Researcher: The target is an Hpt domain-containing protein from Pontibacter: MTAPSTLATLPQPLYDLTMIHKMSRGNEAFLRRTKQLFVDTVPQTLQEIQSSFDTADWSTVSASAHKLKATIDALRIESLKTIIRQVEQDAKEQTNLHLMGSNLELIVAVMSQVTDSFKEELAAAV

The starting design is an 83-residue minibinder: MSEKEKLKEEARKIYNEIKKFLTNGVPETEEDASFLEGIKDALKYLEENFDDDDEEFEEKVFLLGYLLQLLEDSEKKQAKRRQ

Folding the sequences together gives this model.
Amino acid sequence: MTAPSTLATLPQPLYDLTMIHKMSRGNEAFLRRTKQLFVDTVPQTLQEIQSSFDTADWSTVSASAHKLKATIDALRIESLKTIIRQVEQDAKEQTNLHLMGSNLELIVAVMSQVTDSFKEELAAAV
Amino acid sequence: MSEKEKLKEEARKIYNEIKKFLTNGVPETEEDASFLEGIKDALKYLEENFDDDDEEFEEKVFLLGYLLQLLEDSEKKQAKRRQ
Repeated sequence: MTAPSTLATLPQPLYDLTMIHKMSRGNEAFLRRTKQLFVDTVPQTLQEIQSSFDTADWSTVSASAHKLKATIDALRIESLKTIIRQVEQDAKEQTNLHLMGSNLELIVAVMSQVTDSFKEELAAAV
Repeated sequence: MSEKEKLKEEARKIYNEIKKFLTNGVPETEEDASFLEGIKDALKYLEENFDDDDEEFEEKVFLLGYLLQLLEDSEKKQAKRRQ
């Protein structure tokens, strides 16, 4: 069983915008900008964290994980909250490096699917 | 410095940066203006819930950081439209 099989067993939807909606009082421009920011920035951060892992640039792995952590928390991507923190900490301490690869595979898979979902939602809005 | 004190200092810095954006920002479009109202509402919500005894204080600091990211992205996009 690989990362795609693990992804299929996760609760849907992978994110929860309730807090974003609540604190903005349902502001549509704010909600749209939330999704657009994700789409515009997350794919690049995923590429950076994967490339940095592949080249053992642990400080960049940690910094990229820190960026993703804020987004994961804000959008309540609950399946990733623990593992993104584990990646950030393990990169800082340069430990558990074999587990980090597996964790990054799941992070990339989940965040890519959320990206695709937001792209569809943004395209459907008029 | 304790972890809580580090979070308080981080929250203060982020809050001040957001206030600078809101003070200096001039929305170019109605959509930009609506977005800024959403930011102001979100900031007000987080201000009303800033209690360092709150079990969710760390999450609120992260949400402040997220608001700053949205503002920075908005400014970057406006600058690109001017080119």

How does it sit?

Modeller: Its second and third helices lie against a mostly helical surface. The binder's Phe35, Ile39, Ala42, Leu67 and Leu70 surround the target's Phe30, while its Ala42, Tyr45, Leu46 and Leu63 cover the target's Met23. Its Glu31 and Asp32 form salt bridges with the target's Arg33. All structures and binding changes here are computed, not measured.

Researcher: The binder's Tyr45 rests against the target's Met19, Lys22 and Met23, while its Glu59 and Gln69 make only glancing contact. Do Y45V, E59A and Q69N weaken the interaction?

Modeller: Yes, the predicted interaction weakens sharply. Val45 reaches only the target's Met23, and the other two lose contact. Valine probably covers too little of the surface the ring spanned.

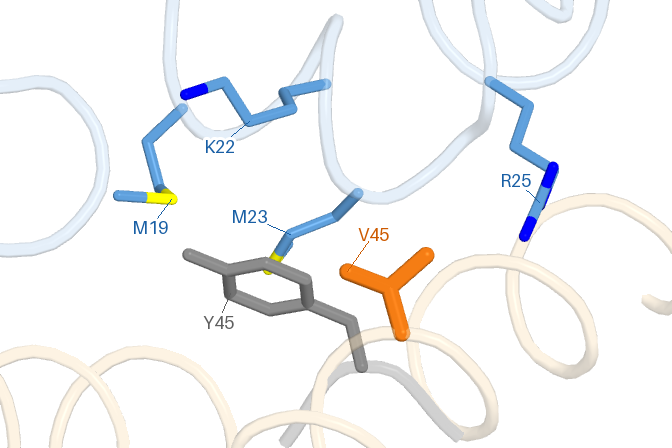
Y45V beside the target's Met19, Lys22 and Met23, with the old side chain gray, the new one orange and target residues blue. Here and below, any dashes link polar atoms that lie close in one sampled model; the text counts only contacts that most of the models share.

Researcher: Glu31 pairs with the target's Arg33, Glu59 grazes its Arg76, and Leu67 touches its Phe30. Do E31K, E59L and L67A leave binding intact?

Modeller: No, predicted binding is badly impaired, and no reliable pose emerges. Lysine may repel the arginine, and alanine may leave a cavity beside the ring.

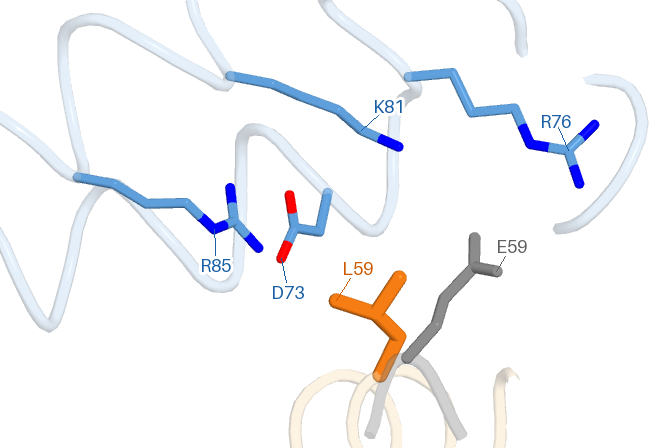
E59L overlaid on the parent's pose, near the target's Asp73 and Arg76.

Researcher: Ser34's backbone hydrogen-bonds to the target's Asn27, Leu63 touches its Met23 and Ala74, and Leu70 its Phe30, Arg33 and Leu37. Is the S34T, L63A, L70V mutant a stronger binder?

Modeller: No, it is predicted to bind about as well, so the parent stays. Thr34 keeps the backbone bond, Ala63 makes only faint contact, and Val70 loses the target's Phe30. A new salt bridge from the binder's Glu56 to the target's Lys22 may compensate.

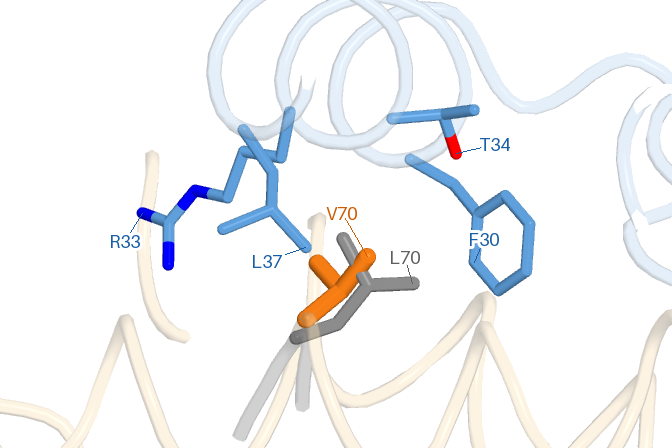
L70V with the target's Phe30, Arg33 and Leu37.

Researcher: Glu31 pairs with the target's Arg33, Tyr45 covers its Met19 and Met23, and Asp73 touches its Leu37, near its Asp40. Do E31R, Y45F and D73A weaken the interaction?

Modeller: Yes, severely in the prediction, which finds no dependable pose. Another positive charge facing the target's Arg33 is a plausible cause, though the lost tyrosine hydroxyl or aspartate could matter too.

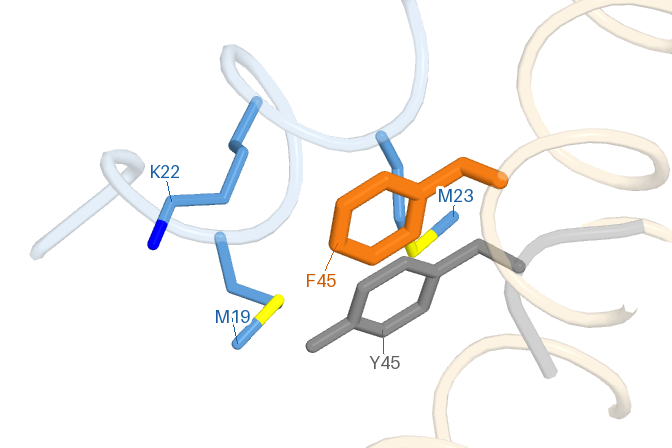
Y45F with the target's Met19, Lys22 and Met23.

Researcher: Ala42 makes a backbone hydrogen bond with the target's Met23, which Leu63 also touches, and Glu31 reaches its Arg33. Do E31D, A42N and L63T leave binding intact?

Modeller: No, modelled binding is impaired. The shorter Asp31 loses the salt bridge. Asn42 hydrogen-bonds to the target's Met23 backbone and Arg25, but the pose shifts and the binder's Ile39 leaves the target's Phe30. The new bonds apparently cannot repay that lost fit.

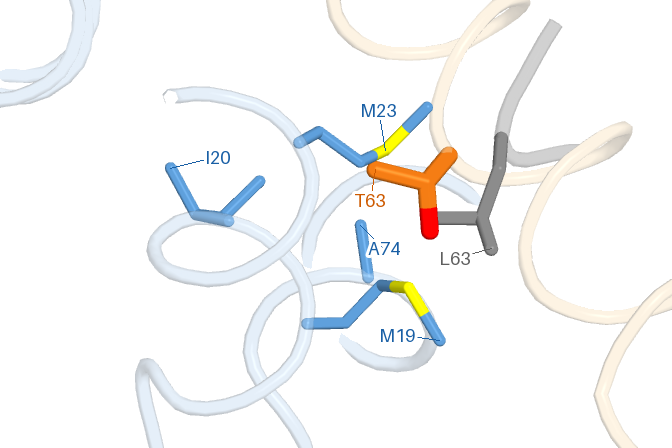
L63T with the target's Met19, Met23 and Ala74.

Researcher: Asp41 lies against the target's Ser24 and Arg25, Glu31 against its Arg33, and Leu63 against its Met23 and Ala74. Is the E31N, D41E, L63K mutant stronger?

Modeller: No, it is predicted to be much weaker. Glu41 gains a salt bridge to the target's Arg25, but Asn31 cannot form one, and Lys63 brings a charge beside the target's methionines, which is probably costly.

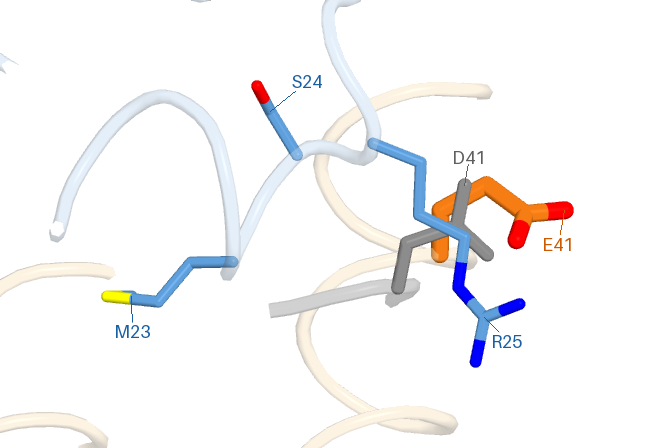
D41E with the target's Ser24 and Arg25.

Researcher: Asp41 touches the target's Ser24 and Arg25, Glu59 grazes its Asp73 and Arg76, and Phe62 meets its Lys69 and Asp73. Do D41S, E59A and F62P weaken the interaction?

Modeller: No, the predicted interaction tightens, and this becomes the parent. Ser41 keeps the target's Ser24, Pro62 keeps its Asp73, Ala59 makes no lasting contact, and the binder's Leu63 gains the target's Met19. Smaller side chains may let the helices settle better, but the contacts don't clearly explain the gain.

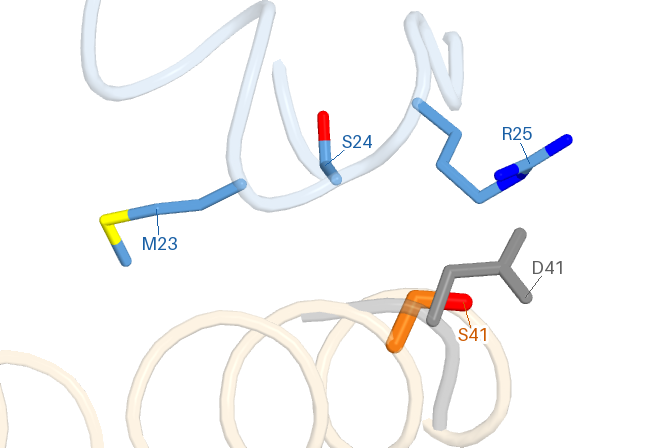
D41S with the target's Met23, Ser24 and Arg25.

Researcher: Asp32 pairs with the target's Arg33, Glu37 brushes its Asn27, and the binder's Asp73 touches its Leu37. Do D32E, E37P and D73N leave binding intact?

Modeller: No, they impair predicted binding. Asn73 hydrogen-bonds to the target's Arg33, but Glu32 loses the salt bridge, suggesting that length matters as well as charge. Pro37 may also strain its helix.

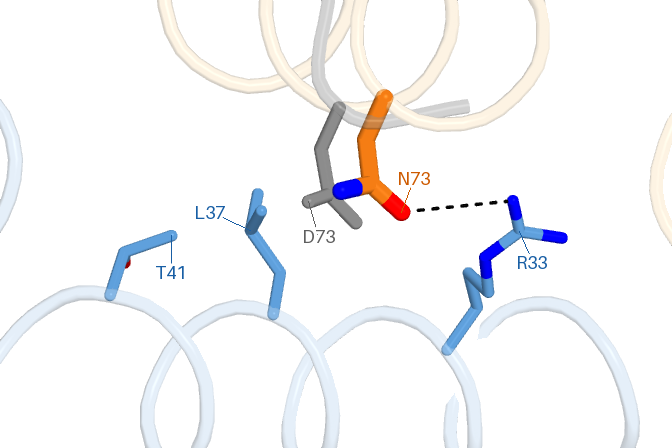
D73N with the target's Arg33, Leu37 and Thr41.

Researcher: Ala42 sits against the target's Met23 and Phe30, Pro62 touches its Asp73, and Gln69 skims its Thr71. Is the A42D, P62L, Q69N mutant stronger?

Modeller: No, it is predicted to be far weaker, with no trustworthy pose. Burying aspartate against methionine and phenylalanine is a likely penalty, though the mutations can't be separated.

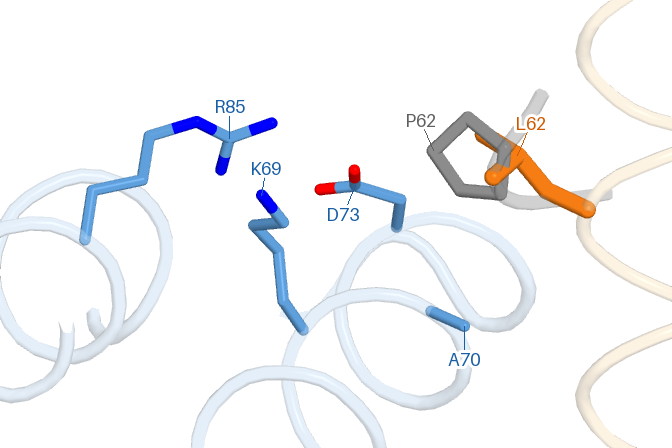
P62L with the target's Lys69, Ala70 and Asp73.

Researcher: Asp32 pairs with the target's Arg33, Gly38 lies near its Asn27 and Phe30, and Leu63 touches its Met19, Met23 and Ala74. Do D32E, G38N and L63V weaken the interaction?

Modeller: Yes, the modelled loss is large. Asn38 hydrogen-bonds to the target's Asn27, but the binder's Ser34 loses its bond there, Glu32 loses contact, and Val63 trades the target's Ala74 for Ile20. A side chain replacing glycine may push the helix away.

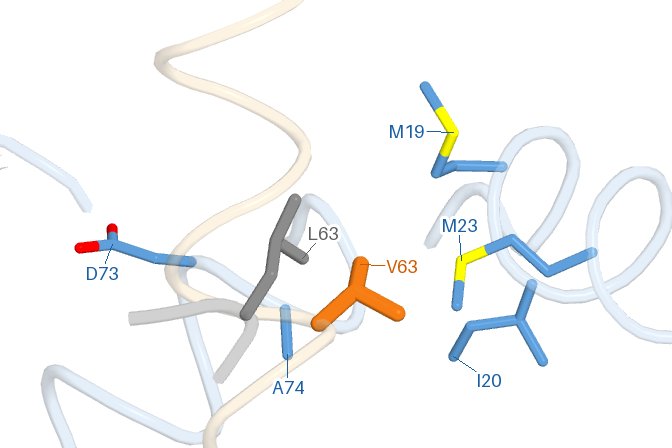
L63V with the target's Met19, Ile20, Met23 and Ala74.

Researcher: Phe35 touches the target's Phe30 and Arg33, the loop residue Phe50 grazes its Met19, and Leu63 meets both methionines. Do F35Y, F50H and L63Y leave binding intact?

Modeller: No, binding is expected to suffer. Both tyrosines keep the old partners, Tyr35 adds the target's Ala29, and His50 loses contact. That explains little, though burying hydroxyls may carry a cost.

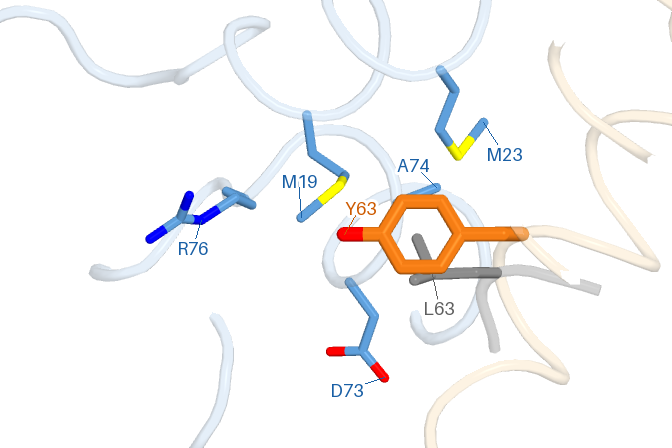
L63Y with the target's Met19, Met23 and Ala74.

Researcher: In this parent Glu31 pairs with the target's Arg32, Phe35 covers its Phe30, and Phe50 brushes its Met19. Is the E31N, F35N, F50L mutant stronger?

Modeller: No, predicted binding is much weaker and the pose is uncertain. Removing both a charge partner and an aromatic contact probably undermines this end of the interface.

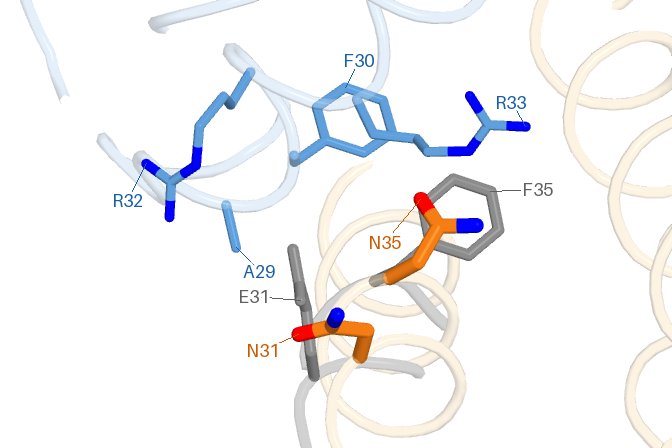
F35N and E31N with the target's Phe30, Arg32 and Arg33.

Researcher: Ser34's backbone bonds to the target's Asn27, Ser74 grazes its Arg33, and Lys77 pairs with its Asp40. Do S34G, S74N and K77L weaken the interaction?

Modeller: No, the modelled interaction tightens, giving a new parent. Gly34 keeps the backbone bond, Asn74 hydrogen-bonds to the target's Arg33, and both Asn74 and Leu77 contact its Leu37. The binder's Gln69 also gains a hydrogen bond to the target's Thr71. Together these plausibly outweigh an exposed salt bridge.

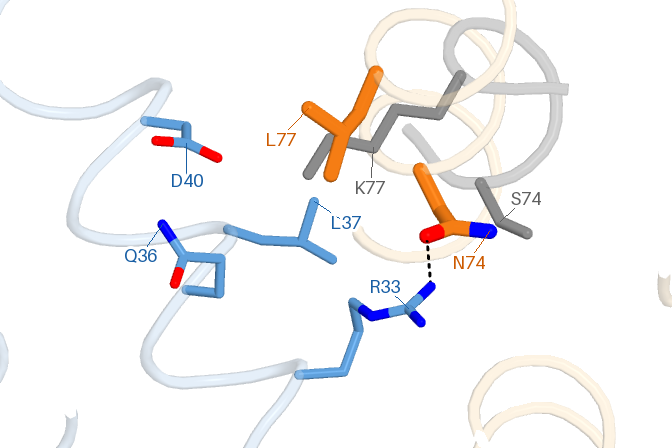
K77L and S74N with the target's Arg33, Leu37 and Asp40.

Researcher: Ala42 adjoins the target's Met23, Tyr66 rests on its Thr71 and Ala74, and Gln69 hydrogen-bonds to its Thr71 and Lys67 backbone. Do A42V, Y66A and Q69N leave binding intact?

Modeller: No, they impair predicted binding. Val42 touches more residues but loses its backbone bond, Ala66 meets only the target's Ala70, and Asn69 loses both hydrogen bonds, probably for lack of reach.

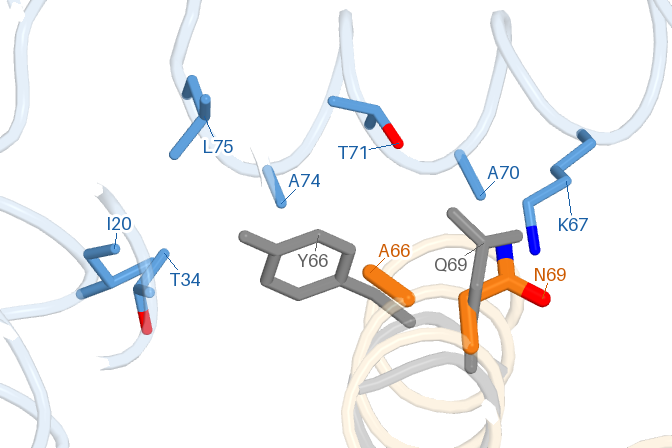
Y66A and Q69N with the target's Lys67, Ala70, Thr71 and Ala74.

Researcher: Tyr45 covers the target's Lys22 and Met23, Tyr66 covers its Thr71 and Ala74, and Lys60 has no regular partner. Is the Y45V, K60A, Y66A mutant stronger?

Modeller: No, it is predicted to be far weaker. The pose shifts, Val45 and Ala60 only skim the target's Met23, and the binder's Leu46 loses it. The two rings probably help seat the helices.

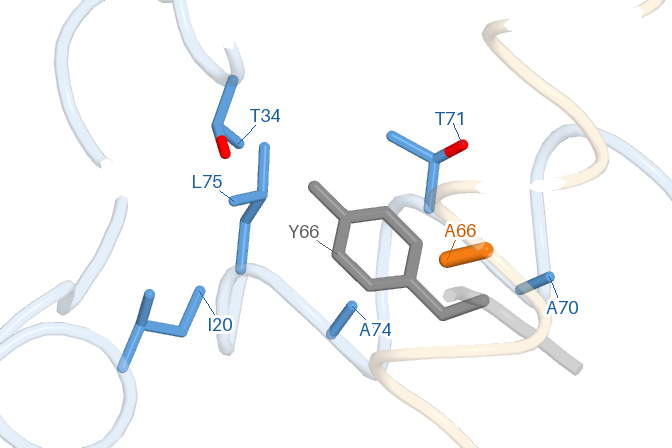
Y66A with the target's Ala70, Thr71 and Ala74.

Researcher: Asp32 pairs with the target's Arg33, Gln69 bonds to its Lys67 and Thr71, and Leu70 touches its Phe30 and Leu37. Do D32L, Q69N and L70F weaken the interaction?

Modeller: Yes, heavily in the prediction, and no convincing pose remains. Leucine cannot form the salt bridge, asparagine may fall short, and phenylalanine may crowd the centre.

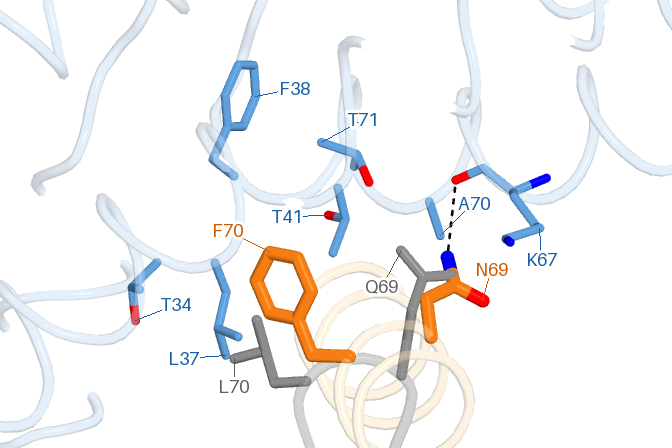
Q69N and L70F with the target's Leu37, Lys67 and Thr71.

Researcher: Leu70, Asn74 and Leu77 all touch the target's Leu37, and Asn74 bonds to its Arg33. Do L70V, N74I and L77F leave binding intact?

Modeller: No, predicted binding falls steeply, without a reliable pose. L70V was tolerated in another combination, so suspicion leans toward the lost hydrogen bond or the bulkier Phe77.

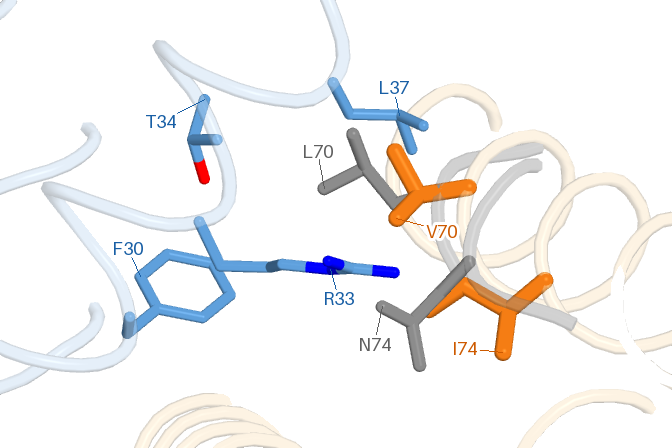
L70V and N74I with the target's Phe30, Arg33 and Leu37.

Researcher: Which design comes out best?

Modeller: The one carrying D41S, E59A and F62P plus S34G, S74N and K77L. It has a confidently modelled interface and is predicted to bind better than the start: MSEKEKLKEEARKIYNEIKKFLTNGVPETEEDAGFLEGIKSALKYLEENFDDDDEEFEAKVPLLGYLLQLLEDNEKLQAKRRQ

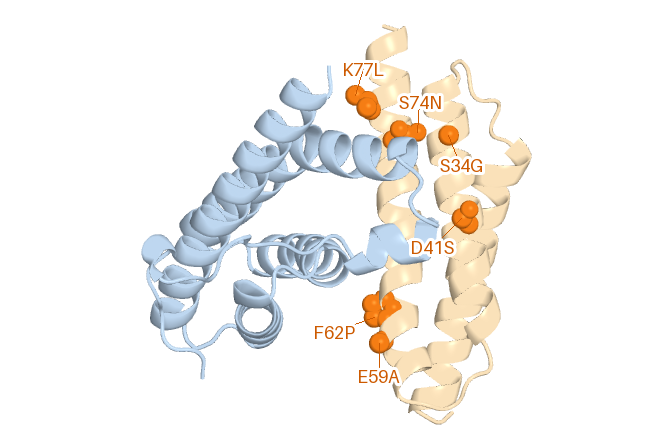
The final complex, target pale blue and binder pale orange, with side chains that differ from the start as orange spheres.

Researcher: What does this target want from a binder?

Modeller: The predictions favor nonpolar cover for the target's Met23, Phe30 and Leu37. On the binder, that means aromatic Phe35, Tyr45 and Tyr66, Ile39, leucines at 46, 63, 67, 70 and 77, and a small Ala42 that allows backbone contact. Positions 63 and 70 can shrink in at least one combination.

Around that core, they favor binder polar groups with the right reach: Glu31 and Asp32 for the target's Arg32 and Arg33, Asn74 for its Arg33, and Gln69 for its Lys67 backbone and Thr71. Small residues suit binder positions 34, 41, 59 and 62.

They disfavor positive charge at binder position 31, charge at 42 or 63, and small replacements for the tyrosines. Extra polar bonds bring no predicted gain when existing ones are lost or the fit shifts. Since the mutations come in groups, each preference remains an inference.